The target was a YhcG N-terminal domain-containing protein from Variovorax sp. PBS-H4. Its site was a largely helical surface on which aromatic and aliphatic side chains lay among polar and basic ones.

Target sequence: MATRKSPVSRKSQKPIGAQALVDDIRSLIADARLHVATTANATLTLLYWRVGQRIRTEVLGGDRAEYGEQIVVTLSRQLSAEHGSGFSDKNLRRMIQFAEVFPDEKIFAHRLCFSYEP

The starting design was an 81-residue helical minibinder: DEEEEEEILEAFAAEVLPFIMQFRSADDEEQDEIFKEALKFMKERLEENEGSSLGTYITAIIAQAMLGFLFGFDEEEEEEQ

This is the structural model for those sequences.
């Protein structure tokens, strides 16, 4: 599954006429949709990592947990109003934890930043 | 070589999935603990495969798992407006 290289080819398929064409086009559509979904998921994860990292650097300058709590509450209120519960207070804290545990953006290097895969 | 890599990746995915499933069925306090444990586990596995060709695939699985934790079953509140 992880090494699928020939998405347009249905190896065991050699049907005659229009049905072979329809099946080939179905495969092309399915592969394109999978690629778009995979790229979008990686982009969203990188976004959330970057949000967590940005909040983390904002609060690192102080040792006041109170300041970090205020930042999270303020951001959650404003971002949730525009972008939904994906930016809830709890999810923002999880984004911060994500960036703390994986402090190096390179974990996304092959998927996102400079990889325009067709 | 490919069989060994696939076995390692399948084992990692099989170990991560229970964290996501437990997270989805847990209350808020349990979710915080499960998530913390899941992050620690995933980091340990990435470090164990640092420098190998598997590191890229492991990071891809981690990225997918993060979407499962953040979007779980709550989804898009945009539809709720």

All structures and binding changes described here came from prediction, not measurement. Each variant was compared with the reference, meaning the best design up to that point. Substitutions always refer to the binder.

The first variant, E2P/E77A, replaced glutamates in the first and fourth helices, neither in steady contact with the target. The predicted change in binding was a decrease. The new residues made no lasting contacts either, but the binder shifted. Its Q64 gained target A42 and L112 and its L67 gained F98, while its I62 left F102 and its A63 left T45. The new packing apparently did not make up for the old.

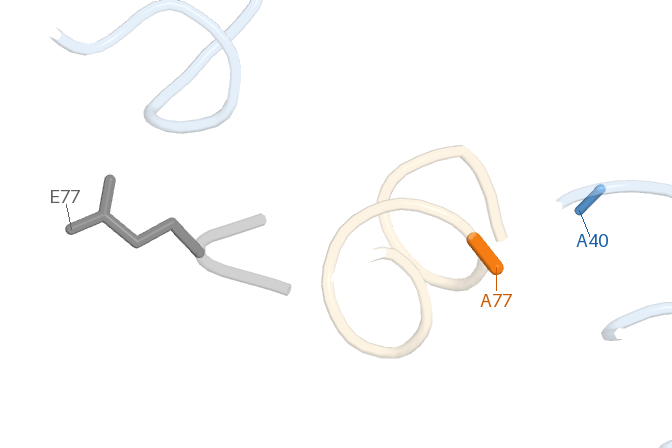
E77A near target A40, with the old binder laid onto the new pose; in the close-ups the old side chain is gray, the new one orange and the target's residues blue. The close-ups each come from a single predicted structure, whose polar contacts are dashed; a bond that most other predictions lack is treated as absent in the text.

T59L replaced a third-helix threonine that rested against target I107. Relative to the reference, it made an equivalent binder in the prediction. The leucine lay against target F108 and R111 instead, and binder L70 picked up M95. The longer side chain seemed to exchange one partner for others without net benefit.

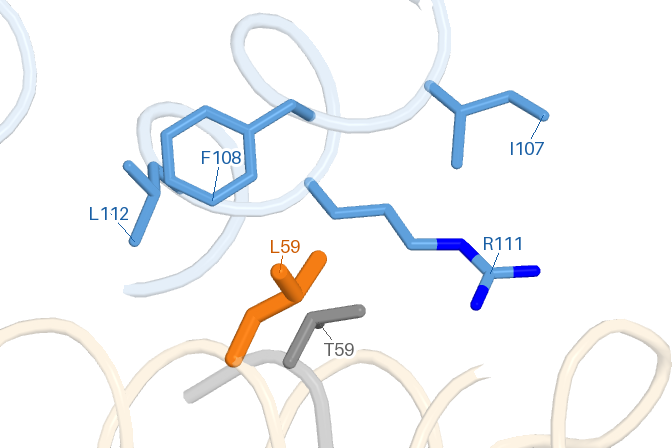
T59L with target I107, F108, R111 and L112.

E2N/L39Y combined a change away from the interface with one in the second helix, where the leucine touched target Q97, F98 and V101. The predicted advantage went to the reference, by a wide margin. No reliable pose emerged. A tyrosine may have been too large or too polar for the leucine's place, although its effect was not separated from that of E2N.

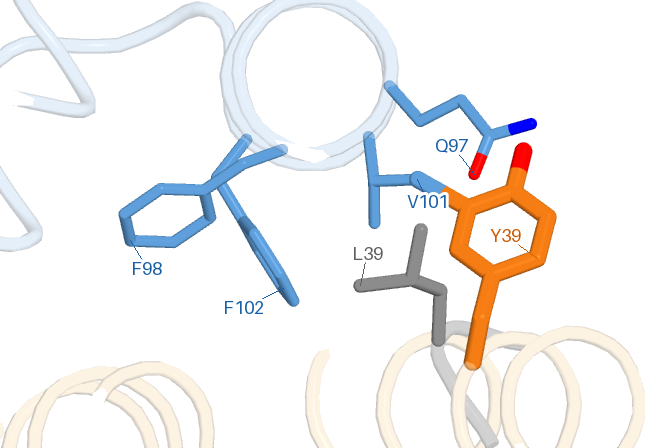
L39Y with target Q97, F98, V101 and F102.

F35I/K43L/L70Y altered three interface residues. F35 lay against target R94 and Q97, while K43 touched V101 and F102 and hydrogen-bonded to the V101 backbone. L70, in the third helix, met Y48, N91 and R94 and made a backbone hydrogen bond with N91. According to the prediction, this variant bound far worse than the reference. Its position on the target could not be established. Losing an aromatic ring, losing a side-chain hydrogen-bond donor and crowding position 70 were all plausible causes.

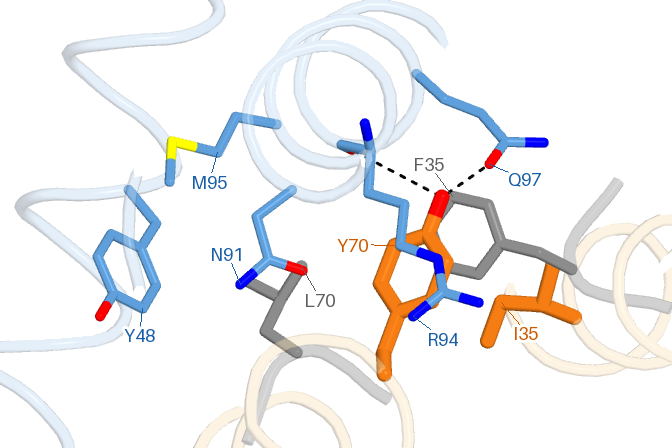
L70Y and F35I with target Y48, N91, R94, M95 and Q97.

E77A was next made alone, at the fourth-helix position that had no steady partner. The modelled interaction with the target was weakened. The binder moved again, gaining contacts with target L112, A42 and N91 but giving up those of its I62 with F102 and its A63 with T45. E77A was thus sufficient for a loss without E2P. The alanine had no stable contact, so the effect was presumably indirect.

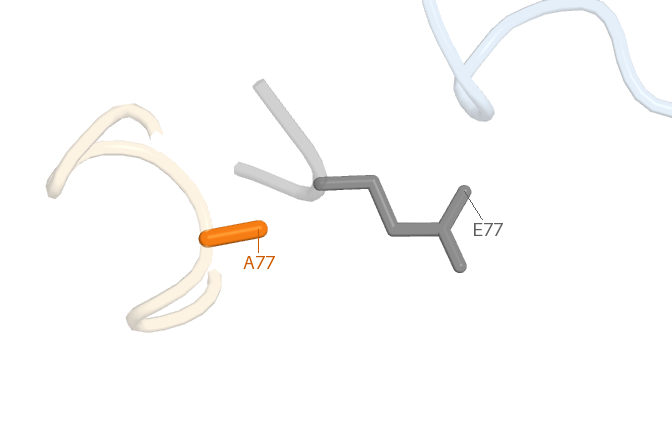
E77A, with the old binder laid onto the new pose and no target residue close enough to draw.

F35W/Q64S/E77T enlarged the ring that lay on target R94 and Q97, shortened a third-helix glutamine that grazed N41, and replaced the non-contacting E77. Predicted binding decreased. The tryptophan kept both partners and added a hydrogen bond to Q97, and the serine still grazed N41, but binder I62 lost F102. That contact had now disappeared in all three variants lacking E77, so the tryptophan was not necessarily responsible.

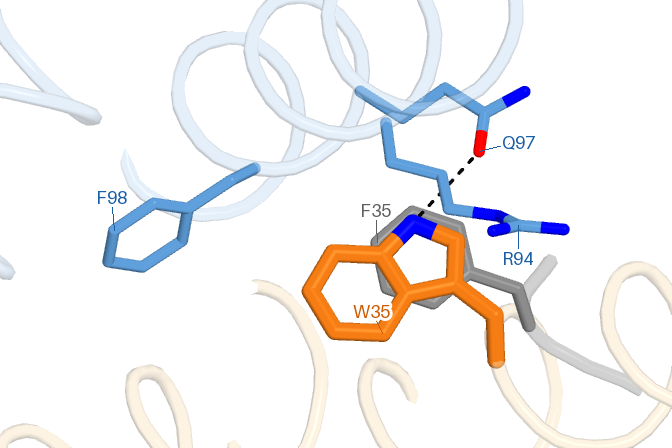
F35W with target R94, Q97 and F98.

A60L/G68R put larger side chains at two third-helix positions that had no consistent contact with the target. The pair made a better binder than the reference, as modelled. The leucine brushed target T38 and L112, the arginine found no steady partner, and binder E50 gained a backbone hydrogen bond with R111. The leucine may have extended the nonpolar surface, and replacing glycine may have steadied the helix, but neither was tested alone. This variant became the reference.

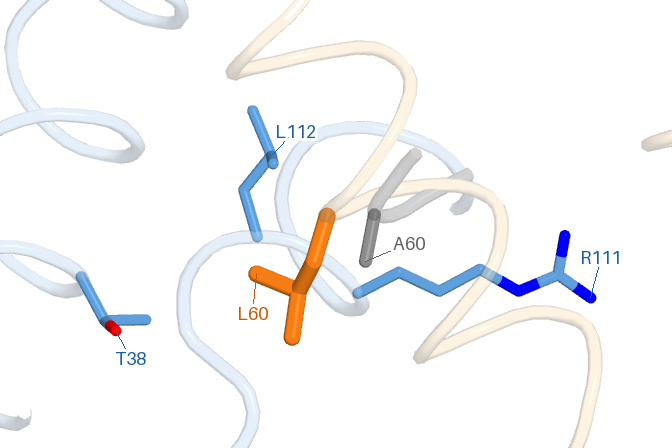
A60L with target T38, R111 and L112.

N49Y/T59I/I62V changed the non-contacting N49 of the second helix and two third-helix residues. In the new reference, T59 lay against target F108, R111 and L112, and I62 against F102 and F108. The predicted comparison was a tie. None of the three new residues held a steady contact, and the bond between binder E50 and target R111 was lost. The contacts did not explain the tie, though it suggested some tolerance at this end of the site.

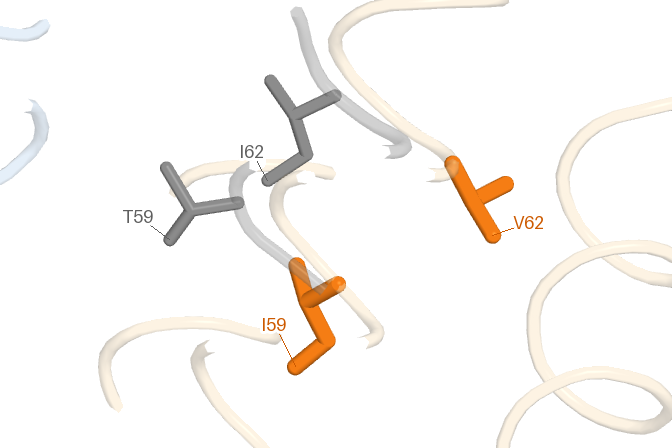
T59I and I62V, with the old binder laid onto the new pose and no target residue close enough to draw.

L46Y/E78D replaced a second-helix leucine that touched target F102 and shortened a fourth-helix glutamate that had no regular partner. The prediction had this variant binding much worse than the reference. The tyrosine lay on I107 instead of F102, and the pose shifted. Binder Q64 and R68 engaged target N41, while T59 lost F108 and R111, and E50 lost its bond to R111. The larger ring may have unsettled this end of the interface, but E78D could also have contributed.

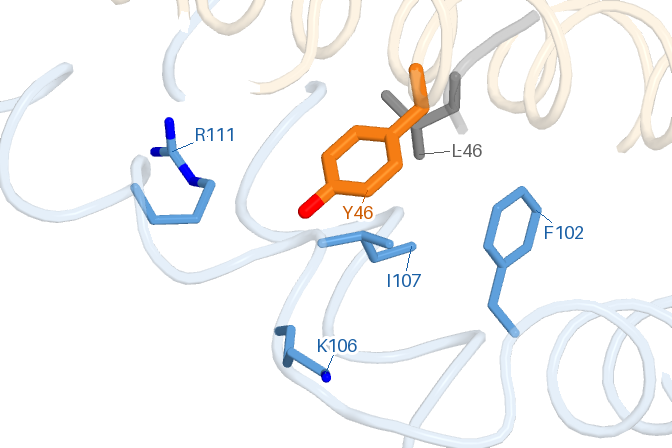
L46Y with target F102, K106, I107 and R111.

F35L/L67I removed the ring beside target R94 and Q97 and changed the branching of a third-helix leucine that touched N41, L44 and Y48. The computed interaction was weakened. Leucine 35 kept both partners, but isoleucine 67 no longer reached Y48. Binder D32 lost its salt bridge with R94, and E50 its bond to R111, despite new contacts from L39 to F102 and from F69 to R94. Side-chain shape probably mattered here, since both positions remained hydrophobic.

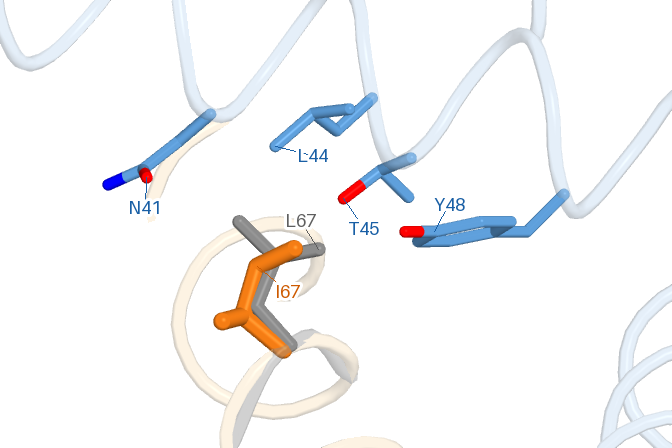
L67I with target N41, L44, T45 and Y48.

D27N/Y57K/E75A changed residues in a loop, the third helix and the fourth helix, none in steady contact with the target. The predicted change in binding was an increase. The replacements showed no lasting contacts either, leaving no direct explanation. Each made a very acidic binder less negative, which may have eased repulsion within it. All three were carried into the new reference.

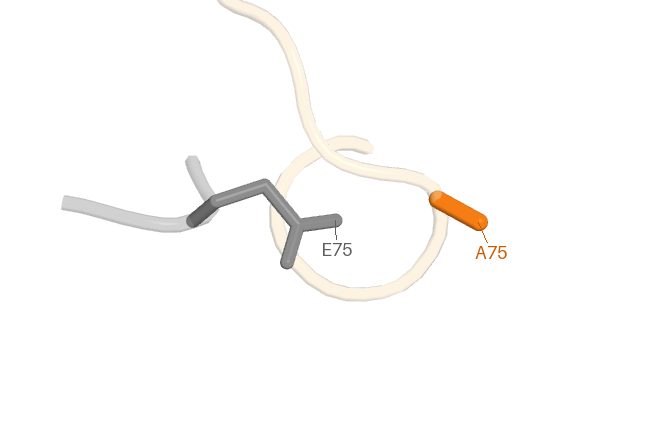
E75A, with the old binder laid onto the new pose and no target residue close enough to draw.

E7R/L46Y/T56A reversed a non-contacting charge in the first helix, replaced the leucine on target F102, and trimmed a third-helix threonine that grazed R111. The result was predicted to be an equivalent binder to the reference. This time the tyrosine touched both F102 and I107 and hydrogen-bonded to the backbone of K106, while positions 7 and 56 had no steady partners. In a shifted pose, binder E50 traded R111 for a salt bridge with K106, and T59 moved from F108 and L112 to I107. Tyrosine at 46 could therefore be accommodated, perhaps depending on the accompanying changes.

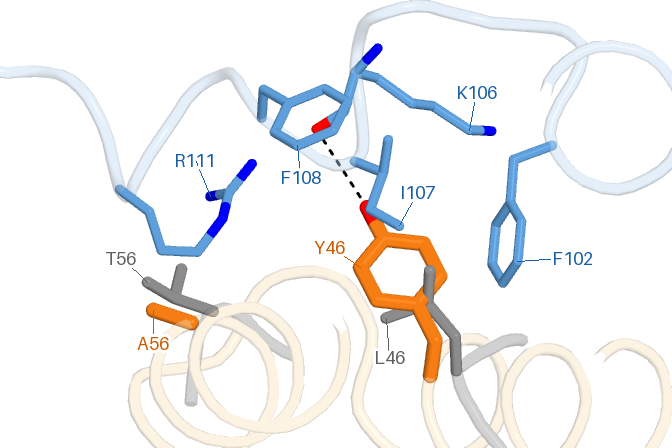
L46Y and T56A with target F102, K106, I107, F108 and R111.

M66V/L70M altered two central residues of the third helix. M66 lay on target T45 and F98, and L70 on Y48, N91 and R94. Neither variant nor reference had the predicted advantage. The valine kept both partners, and methionine 70 kept the leucine's contacts and added M95. Binder L39 took over from L46 at target F102, and D32 gained a backbone hydrogen bond with Q97. Both positions seemed to accept another nonpolar side chain that covered the same surface.

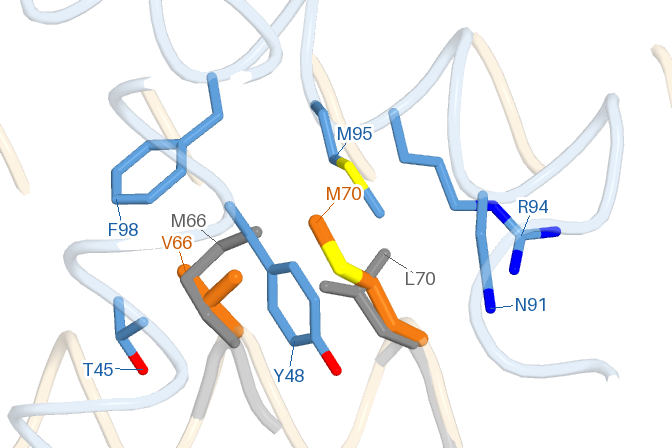
L70M and M66V with target T45, Y48, N91, R94, M95 and F98.

K36T/Q64A/E78D changed the glutamine that grazed target N41 and two residues without steady contacts, in the second and fourth helices. According to the prediction, this variant bound no differently from the reference. The threonine formed a hydrogen bond with target Q97, the alanine still just reached N41, and the aspartate had no stable partner. An exposed hydrogen bond often gains little, because it replaces bonds to water, and that may have applied here.

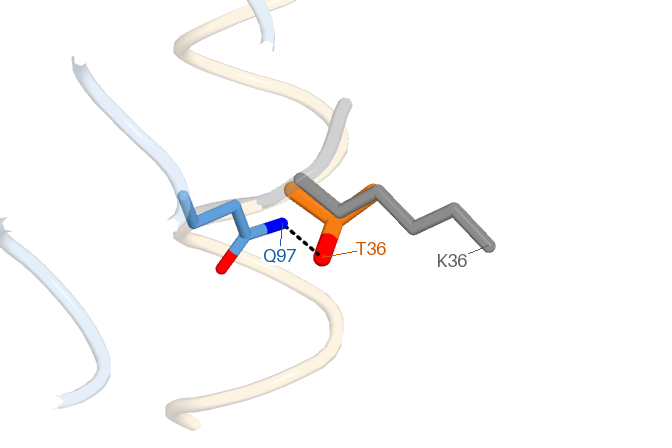
K36T with target Q97.

E79A removed a fourth-helix glutamate that made no sustained contact with the target. In this variant the modelled interaction was strengthened, and it became the reference. The alanine had no steady partner, but binder L70 now reached target M95. The benefit belonged to this one substitution and was probably indirect. Reduced negative charge could not be the whole explanation, because E77A had removed the same charge with the opposite result.

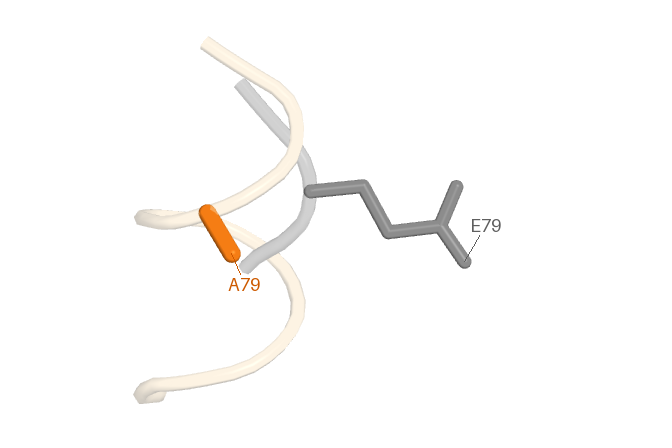
E79A, with no target residue close enough to draw.

E50N/L70I changed a loop glutamate that touched target I107 and made a backbone hydrogen bond with R111, together with the leucine on Y48, N91, R94 and M95. The prediction showed a decrease in binding. The asparagine hydrogen-bonded to R111 but left I107, and the isoleucine lost R94 while keeping its other partners. Binder G55 gained a backbone bond with R111, and L60 lost T38. Branching close to the backbone may have suited position 70 less well than leucine or methionine, though E50N could equally have been the cause.

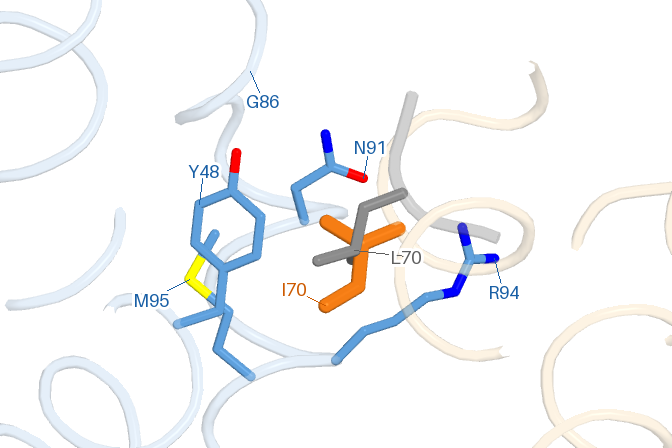
L70I with target Y48, G86, N91, R94 and M95.

The best design overall was the E79A variant, which carried D27N/Y57K/A60L/G68R/E75A/E79A relative to the start. It was predicted to bind far better than the starting design, with a confidently modelled interface. In that model, binder L60 rested on target T38 and S115, and A75 made a backbone hydrogen bond with N41.

Final sequence: DEEEEEEILEAFAAEVLPFIMQFRSANDEEQDEIFKEALKFMKERLEENEGSSLGTKITLIIAQAMLRFLFGFDAEEEAEQ

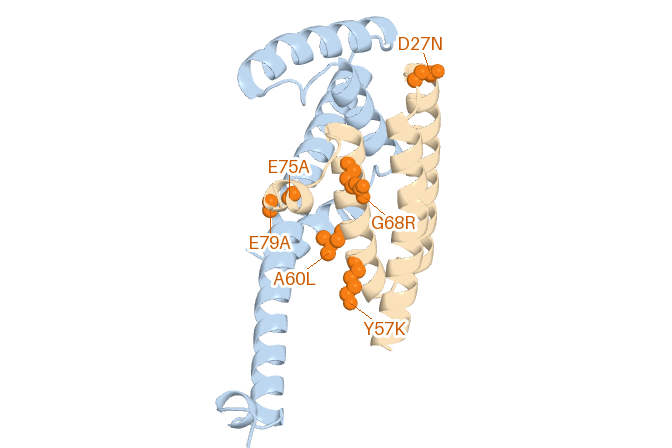
The whole final complex, with the target pale blue, the binder pale orange and the side chains that differ from the start as orange spheres.

For this target, the predictions favored a nonpolar face built from the binder's second and third helices. L39, L46, I62 and M66 covered the patch around target F98, V101 and F102, while A63, L67, L70 and F71 covered the region around T45 and Y48. Binder F23 and F35 lay against target R94. Polar contacts bordered this face, with binder D28 and D32 forming salt bridges to K90 and R94, and K43 bonding to the V101 backbone. The predictions supported keeping phenylalanine at 35, leucine at 39 and 67, and leucine or methionine at 70, with more latitude at 59, 62 and 66.

They argued for caution with tyrosine at 39 or 70 and isoleucine at 35, 67 or 70, although each was tested only alongside other substitutions. They also favored keeping E77 and gave no reason to add peripheral hydrogen bonds for their own sake. Every predicted gain left the original contact residues in place and came from changes around them: leucine at 60 together with arginine at 68, and a selective reduction of negative charge away from the main interface.